A nanobody against a winged helix-turn-helix protein

The starting design is a nanobody of 120 residues, modeled against a strand-and-loop surface of a winged helix-turn-helix domain-containing protein from Halieaceae. All structures here, and all judgments of whether a swap helps binding, are computed rather than measured.

Target sequence: MVRFRIGTVDFFPEAYEVRVAGKPERMQPQVRNVLLCLVRNRGEVVSRETLMKEAWNGRYATDECLTRCIYLLRKQLRDNGLLETVPRIGYCLHNQGHADAPAPPVPPPFTQDPGKRERQPPGSSWFC

Starting nanobody: QVQLQESGGGLVQAGGSLRLSCAASGSPESFLYMGWYRQAPGKQRELVAAIYTRGERSYANSVKGRFTISRDNAANTVYLQMNSLKPEDTAVYYCNVLVLGPGSKLRRYWGQGTQVTVSS

The two are predicted to dock like this:
């Protein structure tokens, strides 16, 4: 199973979970997709637009949806300081200074026009 | 292939001023973001000030009113005017630029850093 170490947290993208001190915590799918995108681009700034395109796989998302996902993600990473906000631009997940497990498979290409889509209100749990 | 040349660091007494400069070369003229980070011993690197393509500026709360970021677009140079310096401003200051590269990929470049030391 592919594993990425992020500070003291282990991320298992295929299992949709992180492990903190060996204890598994389930990840909401969108939070997992955001983290996967950041891990694939680890050490680089990923724009808000790129995160929204890749993590929502062509479905409509708002800036609030991404901001909520980042909030939840920071909590699951135990606020370890590795996830940087680059104001008005995007986010960067910093390296630990050594190679981790191989990157997970690339998601399917974006093939849908996001201009027409169904969207749940910001208060819906499955968005965030 | 952006290259950053920092200058202006040094030793100064509390209450004094320094001006940091960072000249960028080898890059397109369209920086998304140019700014300064600092890192004190034992602390994480933190954003100090940034200037964006449209001229908006952002400052850390600890430096608002004392530091001013500015940019010379013709010279691709960013400046940090640091006034009313305090011992807690002591750190290595890093220039940072963010550009939009090929394939719409964001690329971030760092300077090598310049030491600023504020004595009490």
């Amino acid at each position: 199973m592919v594993r990425f170490r992020i500070g003291t947290v282990d991320f298992f993208p295929e299992a949709y979970e992180v492990r903190v001190a060996g204890k598994p915590e389930r990840m909401q799918p969108q939070v997992r997709n955001v983290l996967l995108c950041l891990v694939r681009n680890r050490g680089e700034v990923v724009s808000r637009e790129t995160l929204m395109k890749e993590a929502w796989n062509g479905r409509y998302a708002t800036d609030e949806c991404l901001t909520r996902c980042i909030y939840l993600l920071r909590k699951q990473l135990r606020d370890n300081g590795l996830l940087e906000t680059v104001p008005r631009i995007g986010y960067c997940l910093h390296n630990q200074g050594h190679a981790d497990a191989p990157a997970p498979p690339v998601p399917p290409p974006f093939t849908q026009d996001p201009g027409k889509r169904e969207r749940q209100p910001p208060g819906s749990s499955w968005f965030c | 292939q952006v290259q950053l040349q920092e200058s202006g660091g040094g030793l100064v007494q509390a209450g004094g001023s320094l001006r940091l400069s960072c000249a960028a070369s080898g890059s397109p003229e369209s920086f998304l973001y140019m700014g300064w980070y600092r890192q004190a011993p034992g602390k994480q690197r933190e954003l100090v000030a940034a200037i964006y393509t449209r001229g908006e500026r952002s400052y850390a709360n600890s430096v608002k009113g004392r530091f001013t970021i500015s940019r010379d677009n013709a010279a691709n140079t960013v400046y940090l005017q640091m006034n009313s310096l305090k011992p807690e401003d002591t750190a290595v200051y890093y220039c940072n630029v963010l550009v939009l590269g090929p394939g719409s990929k964001l690329r971030r470049y760092w300077g090598q850093g310049t030491q600023v030391t504020v004595s009490s």

Residues are numbered sequentially along each chain, not by an antibody scheme. The binder's CDR3 lies across the target's V45, which it touches through L98, L106 and R108. L98 also reaches the target's I89, as does L32 of CDR1, and L106 meets the target's S47. In CDR2, Y52 rests against the target's P87, R88 and I89 and hydrogen-bonds to the P87 backbone. From the framework, L47 leans on the target's P87 and Y37 hydrogen-bonds to its E84. Salt bridges join binder E56 to target R88, binder K105 to target E44, and binder R108 to target E84.

The first trial models Y52N in the binder's CDR2, and the swap appears to impair binding. Tyrosine covers the target's P87, R88 and I89, whereas the asparagine variant cannot be placed reliably on the target. Asparagine can still form hydrogen bonds, but it is probably too short to replace the broad face of a ring.

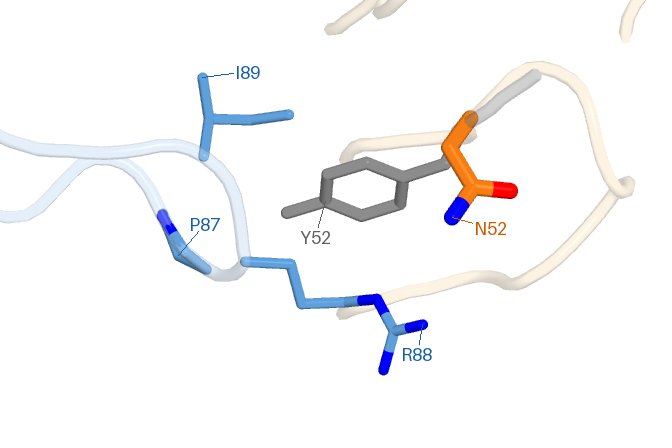
Y52N beside the target's P87, R88 and I89, with the old side chain in gray, the new one in orange and target residues in blue. Here and below, any dashes link polar atoms that lie close in one sampled model; some don't hold up in repeat predictions, and the text doesn't count them.

The S104G variant, altered in CDR3, is predicted to bind neither better nor worse than the running best. The binder shifts, but neither serine nor glycine keeps a steady contact with the target, so the lost hydroxyl seems to cost little. The swap is not kept.

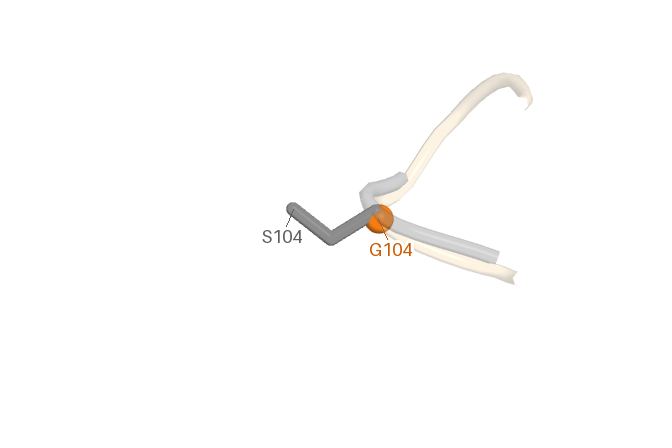
S104G, with no target residue near enough to be drawn.

With T53S in CDR2, predicted binding stays put. The pose moves, yet the position has no lasting contact with the target before or after, which may be why removing a methyl group matters so little. The starting design remains the running best.

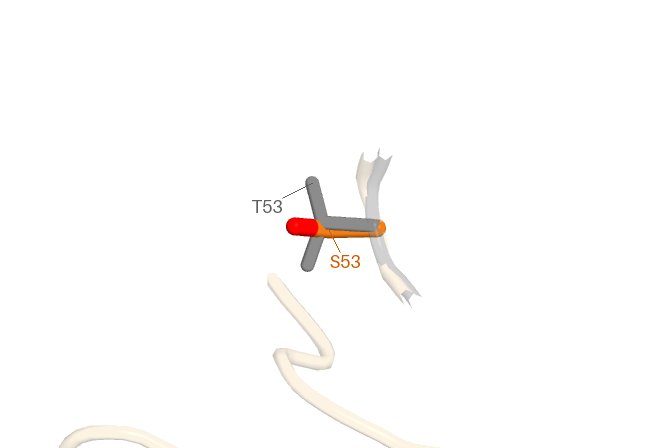
T53S, with no target residue within drawing range.

For R108S in CDR3, the computed verdict is unfavorable. Arginine lies against the target's V45 and pairs its positive tip with the target's E84. Serine has neither the reach nor the charge to do this, a likely reason the variant finds no dependable pose. Arginine stays.

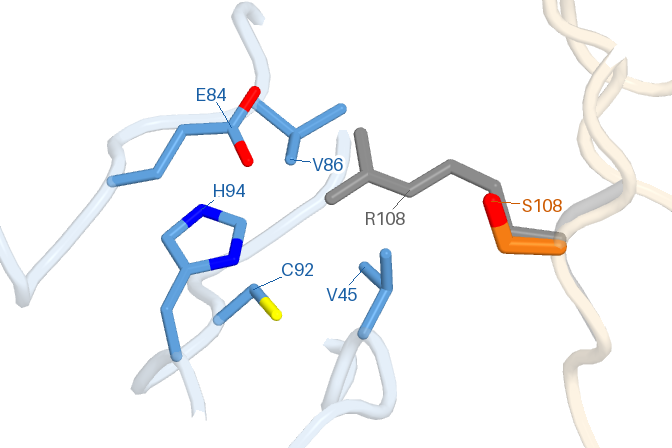
R108S near the target's V45, E84, V86, C92 and H94.

Modeling K105H, also in CDR3, appears to leave binding unaffected. The salt bridge from lysine to the target's E44 disappears, and histidine makes no steady contact in the shifted pose. This ion pair seems dispensable, perhaps because water competes well for both charges. Lysine is retained.

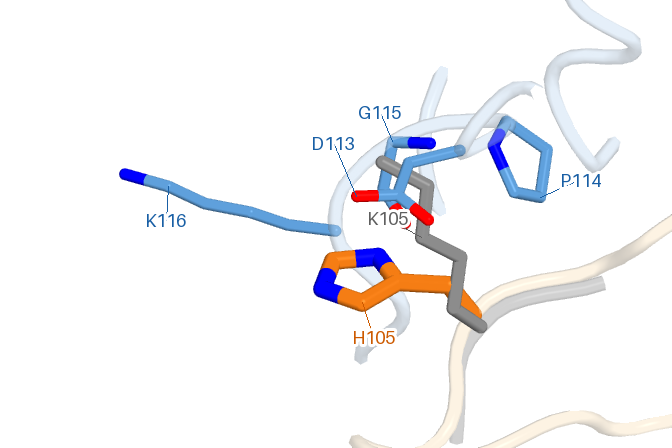
K105H near the target's D113, P114, G115 and K116.

The Y52H variant looks, by prediction, like a better binder than the running best, and takes its place. Histidine keeps the hydrogen bond to the target's P87 backbone and the contacts with P87, R88 and I89. As the pose adjusts, the binder's Y33 and S58 also come against P87. Taken with the asparagine result, this suggests that the site suits a ring, and that a compact one lets neighboring residues approach.

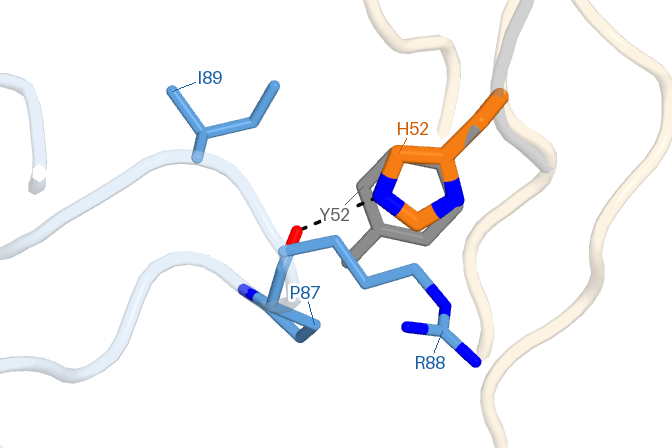
Y52H beside the target's P87, R88 and I89.

When L98Q is made in CDR3, predicted binding goes down sharply. Leucine sits against the target's V45 and I89, and with glutamine no convincing complex emerges. A polar amide between these hydrocarbon side chains would give up water without gaining a hydrogen-bond partner, which plausibly explains the loss. The swap is dropped.

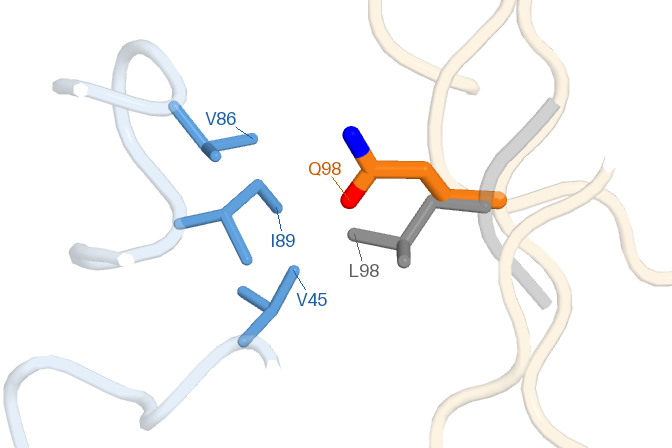
L98Q among the target's V45, V86 and I89.

For R107Q in CDR3, the modeled verdict is neutral. The binder moves, but neither side chain holds on to the target. Unlike its neighbor R108, this arginine has no steady partner there to lose. The running best is still the design carrying Y52H alone.

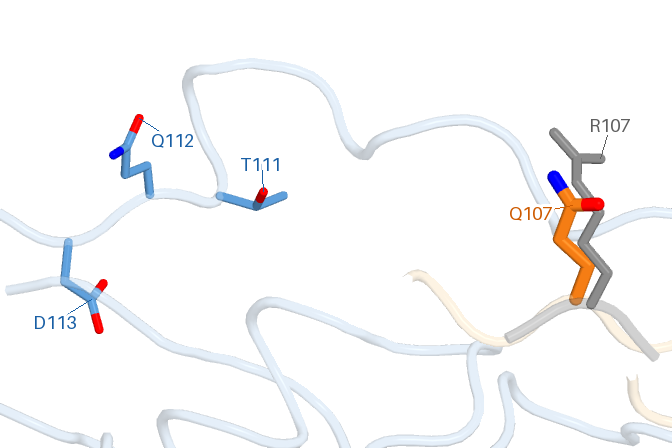
R107Q near the target's T111, Q112 and D113.

The next trial models Y33W in CDR1, and it appears to impair binding severely. In the running best, tyrosine touches the target's V86 and P87, while the tryptophan variant has no trustworthy placement. The double ring may be too bulky for this space, and it is not adopted.

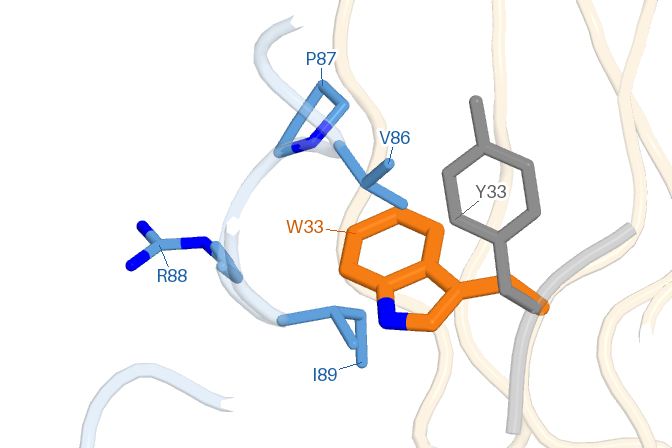
Y33W beside the target's V86, P87, R88 and I89.

The Y33F variant is predicted to be a better binder than the running best, and is carried forward. In a shifted pose, phenylalanine stays against the target's V86 but gives up P87, so added contact does not explain the gain. One reading that fits all three aromatic residues is that this nonpolar surface prefers a single ring with no hydroxyl to bury.

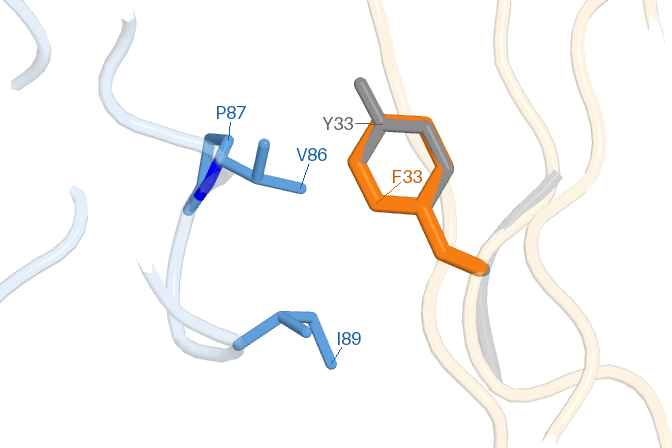
Y33F beside the target's V86, P87 and I89.

With Y59W in CDR2 and R108A in CDR3 made together, predicted binding falls steeply. Y59 has no steady contact beforehand, R108 bridges to the target's E84, and the variant yields no reliable pose. Loss of the bridge is the likelier cause, given R108S, though the tryptophan's share cannot be separated out. Neither swap is kept.

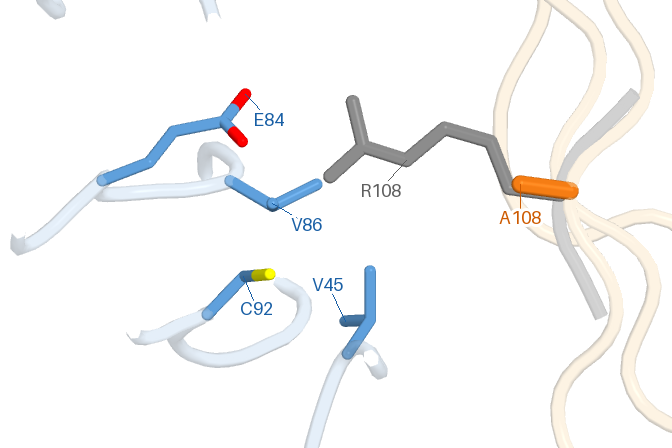
R108A near the target's V45, E84, V86 and C92.

For F33W in CDR1 combined with R108Y in CDR3, the computed verdict is strongly unfavorable. The pair replaces the ring that touches the target's V86 and removes the charge that meets its E84, and the model cannot settle on a complex. Each position has already fared poorly with a single swap, so either change could be responsible. Both are discarded.

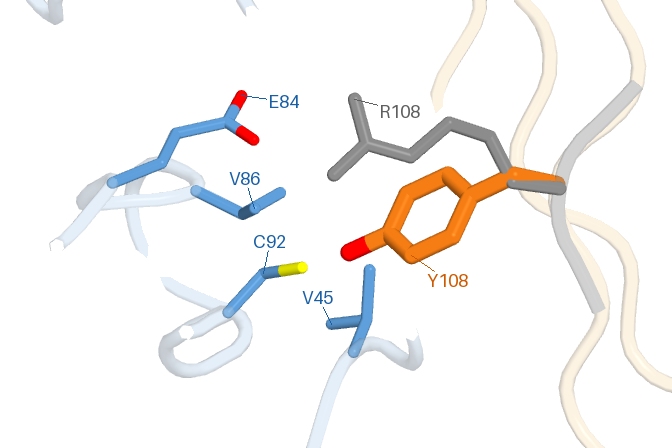
R108Y near the target's V45, E84, V86 and C92.

Modeled on its own, R108V appears to impair binding greatly. Valine cannot form arginine's salt bridge with the target's E84, and again no credible pose results. Every replacement tried here lacks a positive charge, and the two tested singly suggest that neither a small polar group nor a hydrophobic one can stand in for arginine. The running best is unchanged.

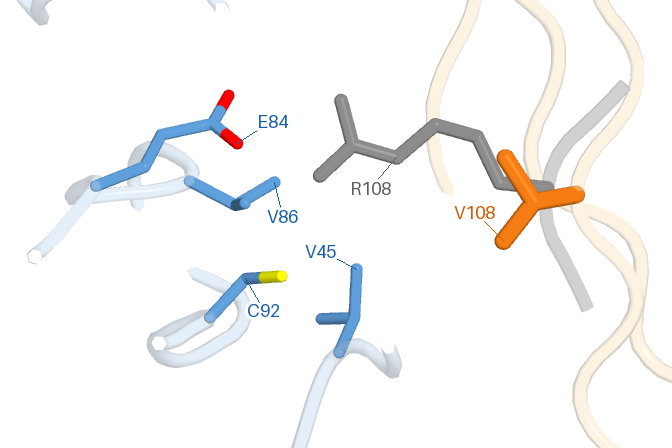
R108V near the target's V45, E84, V86 and C92.

The S58D variant, altered in CDR2, is expected to bind better than the running best, and replaces it. Serine touches only the target's P87. Aspartate keeps that contact as the pose shifts and adds a salt bridge to the target's R88. The gain probably comes from setting a negative charge within reach of that arginine.

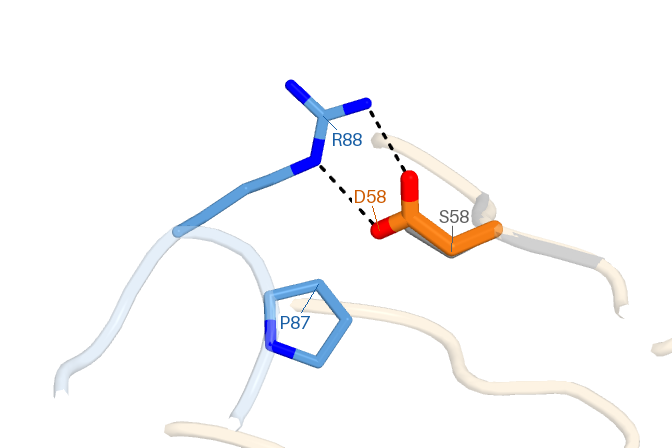
S58D beside the target's P87 and R88.

When L32Q in CDR1 and L98I in CDR3 are made together, predicted binding goes up, and both swaps are kept. Position 32 only grazes the target's I89, as leucine or as glutamine. L98 lies against the target's V45 and I89, whereas isoleucine just brushes V45 and V86. In the shifted pose, the binder's F33 reaches I89 and its R108 regains contact with V45. Isoleucine preserves the nonpolar character that L98Q removed and may let its neighbors fit more closely, but neither swap is tested alone, so the credit cannot be assigned.

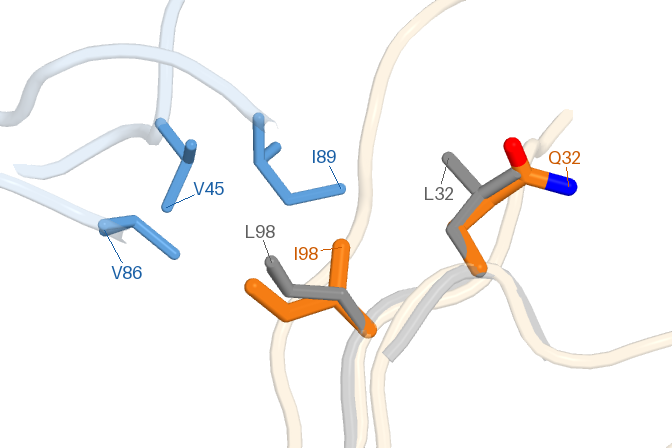
L98I and L32Q near the target's V45, V86 and I89.

This design is the best overall. It carries L32Q, Y33F, Y52H, S58D and L98I, and is predicted to bind far better than the start, with a confidently modeled interface.

Final nanobody: QVQLQESGGGLVQAGGSLRLSCAASGSPESFQFMGWYRQAPGKQRELVAAIHTRGERDYANSVKGRFTISRDNAANTVYLQMNSLKPEDTAVYYCNVIVLGPGSKLRRYWGQGTQVTVSS

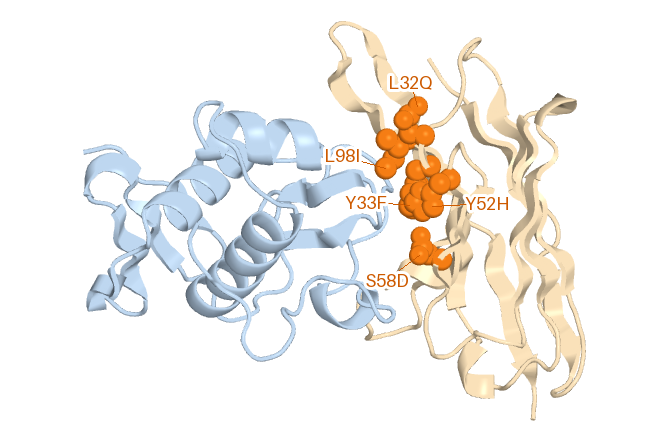
The final complex, with the target in pale blue, the binder in pale orange and the side chains that differ from the start as orange spheres.

Against this target, the predictions favor nonpolar cover for its V45, V86, P87 and I89, flanked by charges matched to its E84 and R88. On the binder, that means phenylalanine at 33 against V86 and I89, leucine or isoleucine at 98, and above all arginine at 108, which touches V45 and pairs with E84. The target's R88 is best met by histidine at 52 and aspartate at 58, with the binder's E56 alongside. The binder's Y37, R45, L47 and L106 also contact the target in the final model, but are never varied.

The predictions tolerate the swaps tried at binder positions 53, 104, 105 and 107, even the one that breaks the salt bridge to the target's E44. They weigh against tryptophan at 33, a short amide in place of the ring at 52, a polar side chain such as glutamine at 98, and giving up the positive charge at 108.